User: The target is a peptidylprolyl isomerase from Pentapetalae.

Target sequence: MNSLTERDVEKVEEVVLPNGIRYYELRVGGGATPRPGDLVVINVKGSVKGKNGDDQVFVDTFGKRALALVMGSRPYSKGICEGIESVLRNMKAGGKRRVIIPPSLGFGEEGADLGEGLQIPPMATLEYVIEVDRVSIAPA

Starting antibody Fv, with heavy (HC) and light (LC) chains each numbered sequentially: VH: EVQLQQSGPDLVKPGASVKISCKTSGYTFTDYVMHWVKQSHGKSLEWIGGIYPEYDVASYNQKFKDKATMTVDKSSSTGYMELRSLTSEDSAVYYCTRSREVDDRRKVFDYWGQGTLVTVSS VL: DIQMTQTTSSLSASLGDRVTITCSASQGIDNDLNWYQQKPDGTVKLLIYYASKLQSGVPSRFSGSGSGTDYSLTISNLEPEDIATYYCQQNYNAPYTFGGGTKLEIK

This is the structural model for those sequences.
Amino acid sequence: MNSLTERDVEKVEEVVLPNGIRYYELRVGGGATPRPGDLVVINVKGSVKGKNGDDQVFVDTFGKRALALVMGSRPYSKGICEGIESVLRNMKAGGKRRVIIPPSLGFGEEGADLGEGLQIPPMATLEYVIEVDRVSIAPA
Amino acid sequence: EVQLQQSGPDLVKPGASVKISCKTSGYTFTDYVMHWVKQSHGKSLEWIGGIYPEYDVASYNQKFKDKATMTVDKSSSTGYMELRSLTSEDSAVYYCTRSREVDDRRKVFDYWGQGTLVTVSS
Amino acid sequence: DIQMTQTTSSLSASLGDRVTITCSASQGIDNDLNWYQQKPDGTVKLLIYYASKLQSGVPSRFSGSGSGTDYSLTISNLEPEDIATYYCQQNYNAPYTFGGGTKLEIK
Repeated sequence: MNSLTERDVEKVEEVVLPNGIRYYELRVGGGATPRPGDLVVINVKGSVKGKNGDDQVFVDTFGKRALALVMGSRPYSKGICEGIESVLRNMKAGGKRRVIIPPSLGFGEEGADLGEGLQIPPMATLEYVIEVDRVSIAPA
Repeated sequence: EVQLQQSGPDLVKPGASVKISCKTSGYTFTDYVMHWVKQSHGKSLEWIGGIYPEYDVASYNQKFKDKATMTVDKSSSTGYMELRSLTSEDSAVYYCTRSREVDDRRKVFDYWGQGTLVTVSS
Repeated sequence: DIQMTQTTSSLSASLGDRVTITCSASQGIDNDLNWYQQKPDGTVKLLIYYASKLQSGVPSRFSGSGSGTDYSLTISNLEPEDIATYYCQQNYNAPYTFGGGTKLEIK
């Protein structure tokens, strides 16, 4: 913990937030947490249980182009939800979490049609892995 | 020298659209956020929004989300703001400005364009 | 949205005077407070950022102070080029908001 800006978590325990989000801190990042108006660049992998009980991945930026978003802005990128923004408010650059999003902070009773045969059923609980690459742009 | 040079004044009719340009020089365009600010006659400054040229993502003040559209052209280091469905309430001076971050996160509007007067009249 | 209030809209002072302009926020903003100068020709310049830090190239007669919700800009030894309107602005949360401005005139 001394002098490190980020560190892997040795014991990963579930944290349950008042809004119903559950998360596992996989890596603690450094620096500031984002506020409304801040740029955040993330990698994200989102999944949901399909009709057959199989996990269905509906968004995955790992190994591809990281996703840039601005806190407080709408509409969300495809596959992103309010629960993701809620979690990001307490994450720092270099941080990584596995997150369980209740339907009320996900796609709710309506679910979502994300195209290409990807559909989120009504009242789905969502699982994400989120890694924060960057918080805000710093001039050189 | 950092410069933000805006397009000249516009006199337009109600219902029309206008597109203001902000050409920059003296810095790396994609390293900074471009913001737009409105100043109506006799009134304070209002933040319209900001656009991140590197990522082509924008954040709008909710008040202006149906009025303004910000875009960038990275090849010419130029930002644009289009105002649509103009009314007399849109008559104002519009500024572009850039933000730098200080102390690793704080947005500071350190250089401003000269302003563009838009007058909406019948 | 965070509201920024400059209760004094106009202020007259003599050359050489010490002038203080105040600004208040509707909530705490953790010193995320900037001051801008707008000259009569419309030119806008940053003076102070993070409540008290002087922008490069700005004369040292300008200073800022405050914390929480209450902030001020002080100009010591007022000079003719200081005729302008001064705006505070919070950059704590978007939408970033400005005070109503304080117009400084020389007697």

Reply: All structures and outcomes here are computed predictions of the binding interface, not measurements.

User: What does changing LC tyrosine 92 to isoleucine do?

Reply: The variant scores far below the starting baseline. LC Tyr92 lies against target Arg35 and hydrogen-bonds to it through its backbone. With isoleucine, the complex cannot be modelled reliably, so the new contacts are unknown. A branched side chain may be a poor substitute for a flat ring beside arginine.

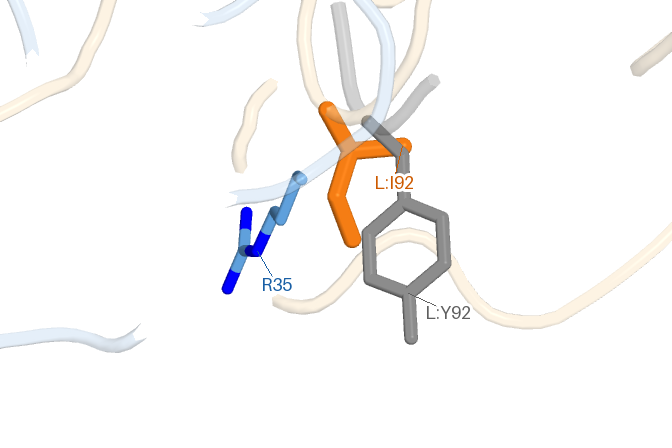
LC tyrosine 92 to isoleucine, with the old side chain gray, the new one orange and target Arg35 blue. Dashes in these pictures mark polar contacts in a single prediction; some don't hold up in repeat predictions, and the text doesn't count them.

User: And LC tyrosine 92 to proline?

Reply: Predicted affinity falls sharply, again without a dependable structure. Proline removes the ring next to target Arg35 and may also distort the loop's backbone.

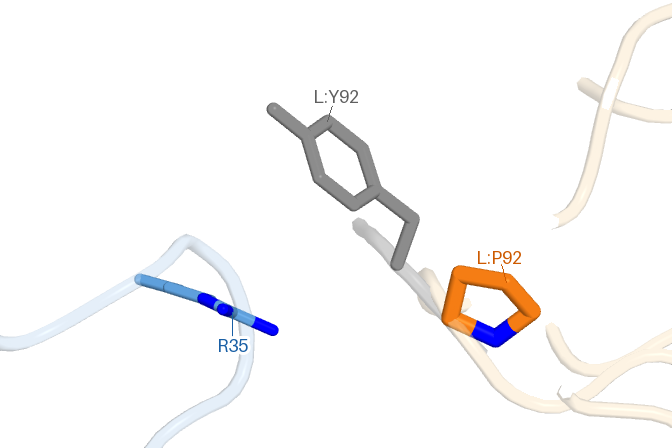
LC tyrosine 92 to proline, beside target Arg35.

User: What about LC tyrosine 92 to glutamate?

Reply: This is computed to be strongly unfavorable. Glutamate could in principle pair with target Arg35, but no trustworthy binding mode emerges. An opposite charge apparently cannot replace the tyrosine's packing.

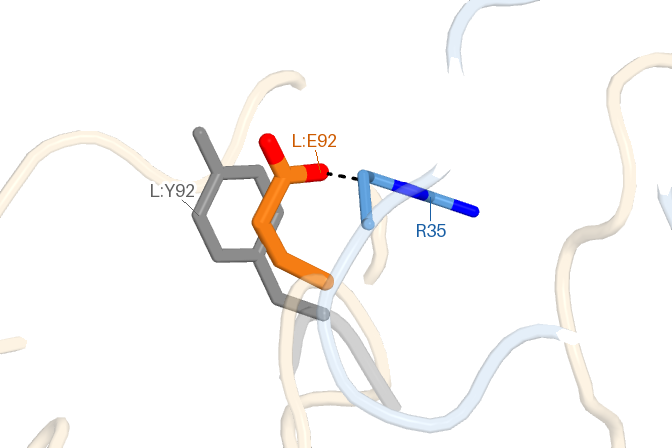
LC tyrosine 92 to glutamate, with target Arg35.

User: How does HC arginine 105 to valine fare?

Reply: It ranks worse than the baseline. HC Arg105 sits close to target Arg35, so valine removes a possible repulsion, but it makes no lasting contact of its own. Hydrogen bonds from HC Ser59 to target Ser73 and from HC Glu101 to target Ser136 also disappear, which may outweigh any relief.

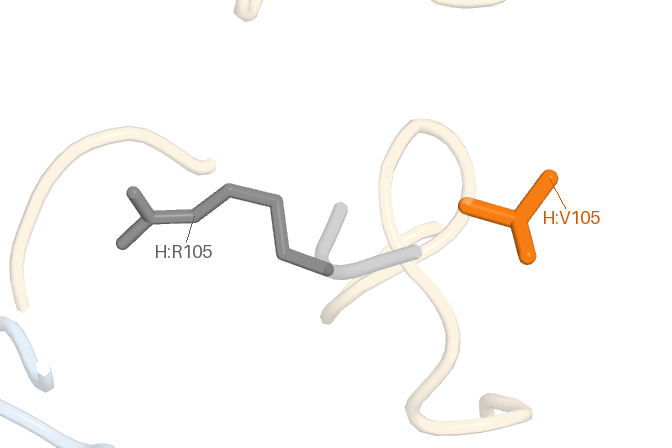
HC arginine 105 to valine, with the old binder overlaid on the new pose and no target residue near enough to show.

User: What happens with LC asparagine 93 to serine?

Reply: The predicted effect is positive, and this variant becomes the baseline. In CDR-L3, asparagine rests against target Pro36, whereas serine only grazes it. Elsewhere, the backbone of HC Asp104 gains a hydrogen bond to target Ser136. The local contact doesn't explain the gain, though a smaller residue may let the wider interface settle.

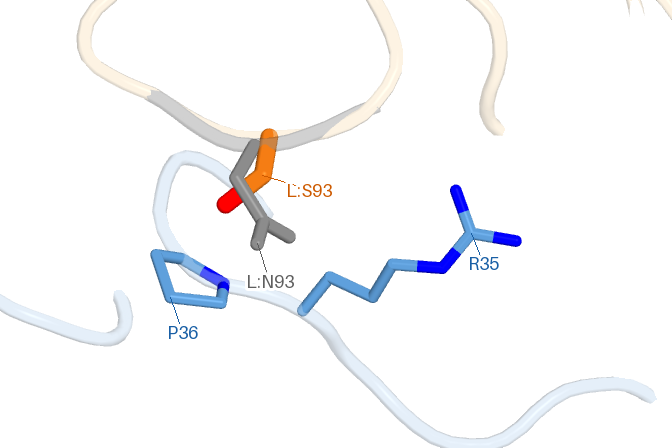
LC asparagine 93 to serine, near target Arg35 and Pro36.

User: And HC serine 59 to isoleucine?

Reply: Predicted affinity rises, so the change joins LC Ser93 in the baseline. Just before it, this CDR-H2 serine packs only against target Val70. Isoleucine keeps that contact and reaches target Gly37, Gly72 and Ser73. The larger nonpolar side chain probably covers this patch better, since glycines allow a close approach to the backbone.

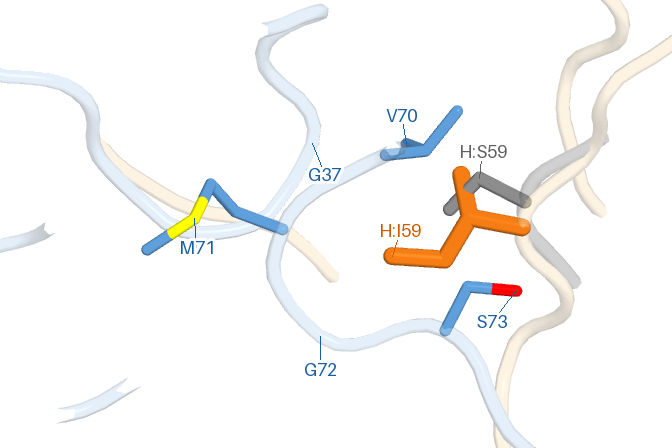
HC serine 59 to isoleucine, among target Gly37, Val70, Met71, Gly72 and Ser73.

User: What does LC alanine 94 to phenylalanine do?

Reply: It ranks far worse than the baseline. Alanine nestles against target Pro36, and their backbones share a hydrogen bond. Phenylalanine trades this for packing against target Gly37, Val70 and Gly72. Meanwhile, HC Tyr52 loses its hydrogen bond to the target Leu39 backbone, HC Val57 leaves target Val70, and HC Ala58 loses its backbone bond to target Ser73. The ring seems to crowd a surface CDR-H2 already occupies.

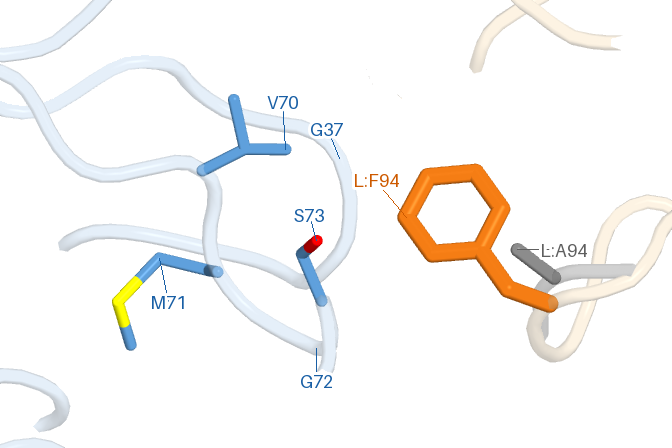
LC alanine 94 to phenylalanine, near target Gly37, Val70 and Gly72, with the old binder overlaid on the new pose.

User: How about LC tyrosine 96 to arginine?

Reply: The predicted effect is strongly negative. Tyrosine only brushes target Pro36, Gly37 and Asp38, and the arginine variant cannot be placed with confidence. Such light contacts don't explain the drop, although the ring may help support the neighboring loops.

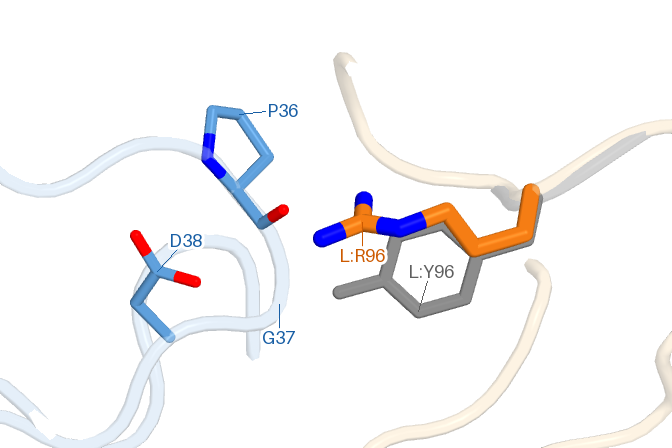
LC tyrosine 96 to arginine, superimposed on the baseline pose by target Pro36, Gly37 and Asp38.

User: And LC serine 93 to lysine?

Reply: That scores far below the baseline. Serine has minimal contact with target Pro36, and lysine leaves the binding geometry uncertain. A long, positive side chain may fit poorly so near target Arg35, consistent with small serine outranking asparagine.

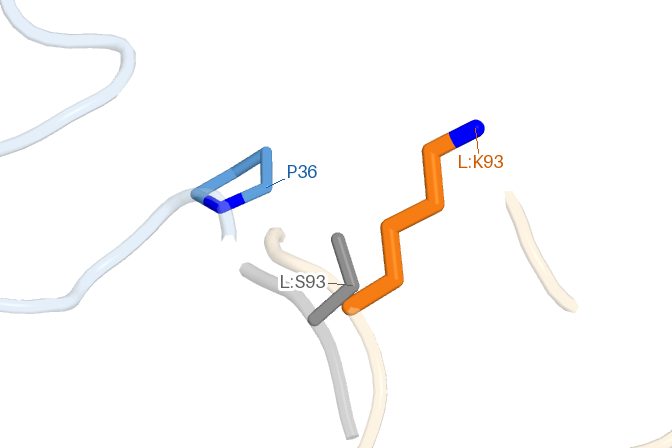
LC serine 93 to lysine, superimposed on the baseline pose beside target Pro36.

User: What comes of LC tyrosine 92 to serine?

Reply: Predicted affinity falls steeply. The baseline tyrosine packs against target Arg35, which serine hardly reaches. HC Arg106 also comes close to that same arginine, so lost packing and added repulsion may both contribute.

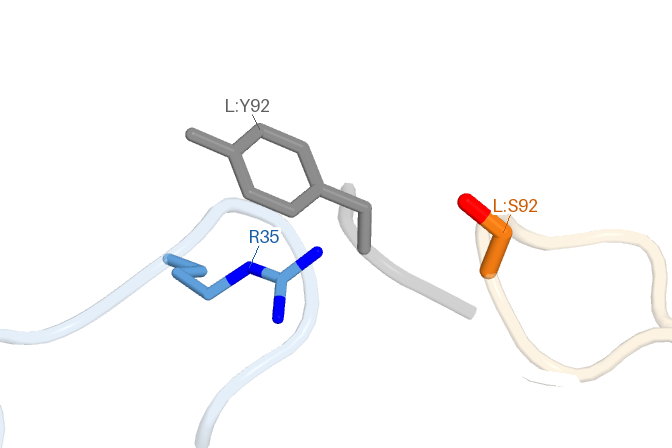
LC tyrosine 92 to serine, next to target Arg35.

User: What about HC aspartate 104 to threonine?

Reply: The change is computed to be highly unfavorable. The aspartate's backbone hydrogen bond to target Ser136 gives way to a faint contact. HC Arg105 gains packing against target Ala138, but packing is lost between HC Tyr52 and target Ile137, HC Ile59 and target Gly37, and HC Glu101 and target Ser136. Threonine branches close to the backbone and may reshape CDR-H3.

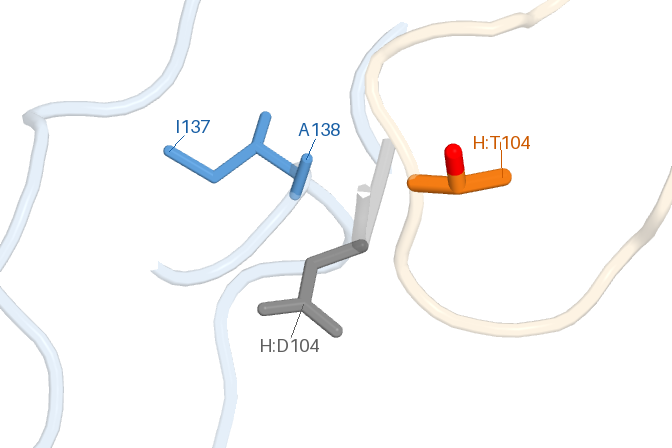
HC aspartate 104 to threonine, near target Ile137 and Ala138, with the old binder overlaid on the new pose.

User: How does HC tyrosine 32 to isoleucine compare?

Reply: It ranks far worse. This CDR-H1 tyrosine merely skims target Ile137, and the variant yields no reliable complex. The contacts leave the loss unexplained; a role in shaping the loop is one possibility.

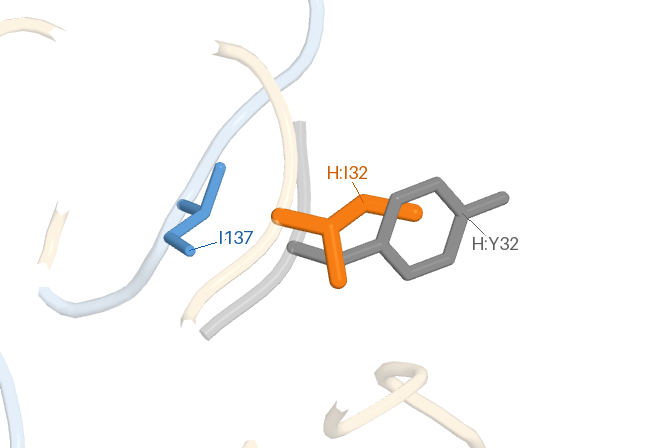
HC tyrosine 32 to isoleucine, superimposed on the baseline pose near target Ile137.

User: And LC tyrosine 92 to aspartate?

Reply: The predicted effect is large and negative. Where tyrosine lies against target Arg35, aspartate scarcely meets it, and the antibody shifts on the target. HC Glu54 gains a salt bridge to target Arg134, but HC Tyr52 and HC Glu101 stop packing against target Ile137, and HC Glu101 loses its hydrogen bond to that residue's backbone. As with glutamate, charge appears no substitute for the ring.

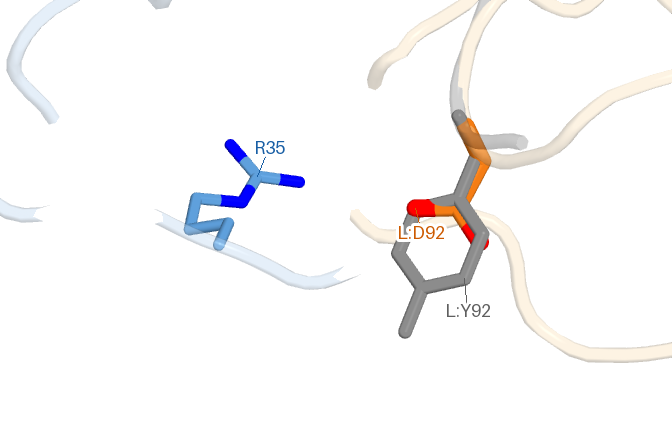
LC tyrosine 92 to aspartate, by target Arg35, with the old binder overlaid on the new pose.

User: What does HC lysine 107 to serine do?

Reply: The variant scores far below the baseline. This CDR-H3 lysine forms a salt bridge with target Asp38, which short, neutral serine cannot make. No convincing arrangement is predicted for the variant, suggesting that the charge pair helps anchor the antibody.

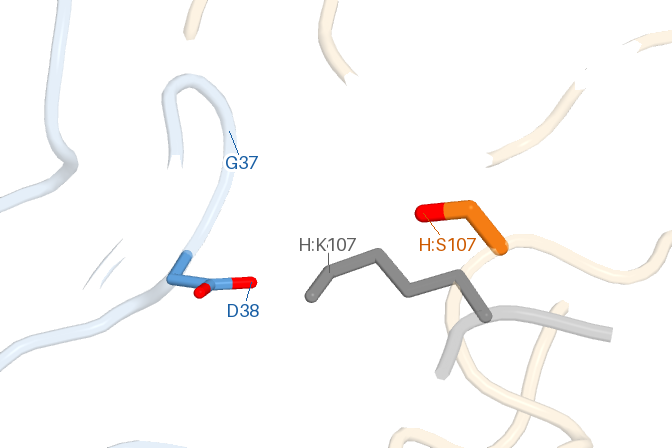
HC lysine 107 to serine, with target Gly37 and Asp38.

User: Which design is best overall?

Reply: The one combining LC asparagine 93 to serine with HC serine 59 to isoleucine. It ranks far better than the start, and its interface is confidently predicted.

Its sequence is: VH: EVQLQQSGPDLVKPGASVKISCKTSGYTFTDYVMHWVKQSHGKSLEWIGGIYPEYDVAIYNQKFKDKATMTVDKSSSTGYMELRSLTSEDSAVYYCTRSREVDDRRKVFDYWGQGTLVTVSS VL: DIQMTQTTSSLSASLGDRVTITCSASQGIDNDLNWYQQKPDGTVKLLIYYASKLQSGVPSRFSGSGSGTDYSLTISNLEPEDIATYYCQQNYSAPYTFGGGTKLEIK

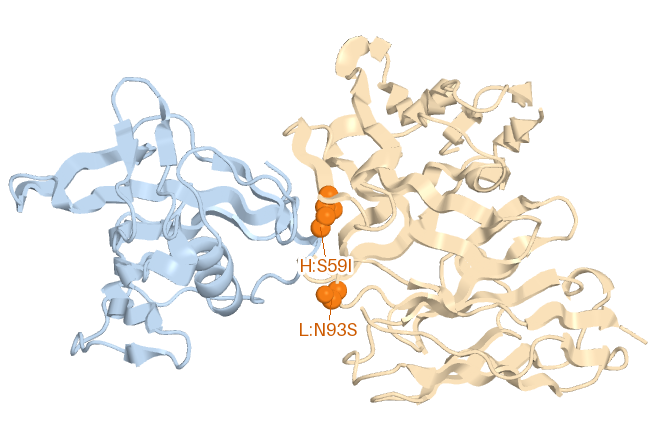
The whole final complex, with the target pale blue, the binder pale orange and side chains that differ from the start as orange spheres.

User: What does this target want from a binder?

Reply: The predictions favor aromatic and nonpolar side chains over the target's strands. HC Tyr52 covers target Leu39 and Val70 along with the loop residue Ile137, and hydrogen-bonds to the target backbone at Gly37 and Leu39. HC Tyr55 covers target Leu39, Val41 and Ala68 and hydrogen-bonds to target Arg134. HC Val57 and HC Ile59 add packing around target Val70. Of these positions, only HC 59 is tested by a variant.

Along target Arg35 to Asp38, they favor the ring of LC Tyr92, small residues at LC 93 and 94, and salt bridges from LC Asp32 to target Arg35 and from HC Lys107 to target Asp38. They also favor keeping HC Glu101 and HC Asp104 against target Ser136 and Ile137, and HC Arg105, which in the best design packs against target Ala32, Arg35 and Asp38 despite the nearby like charge.

They disfavor bulk at LC 94, lysine at LC 93, and trading LC Tyr92 or LC Tyr96 for a seemingly complementary charge. Even a residue with little target contact, such as HC Tyr32, can be costly to replace in these predictions.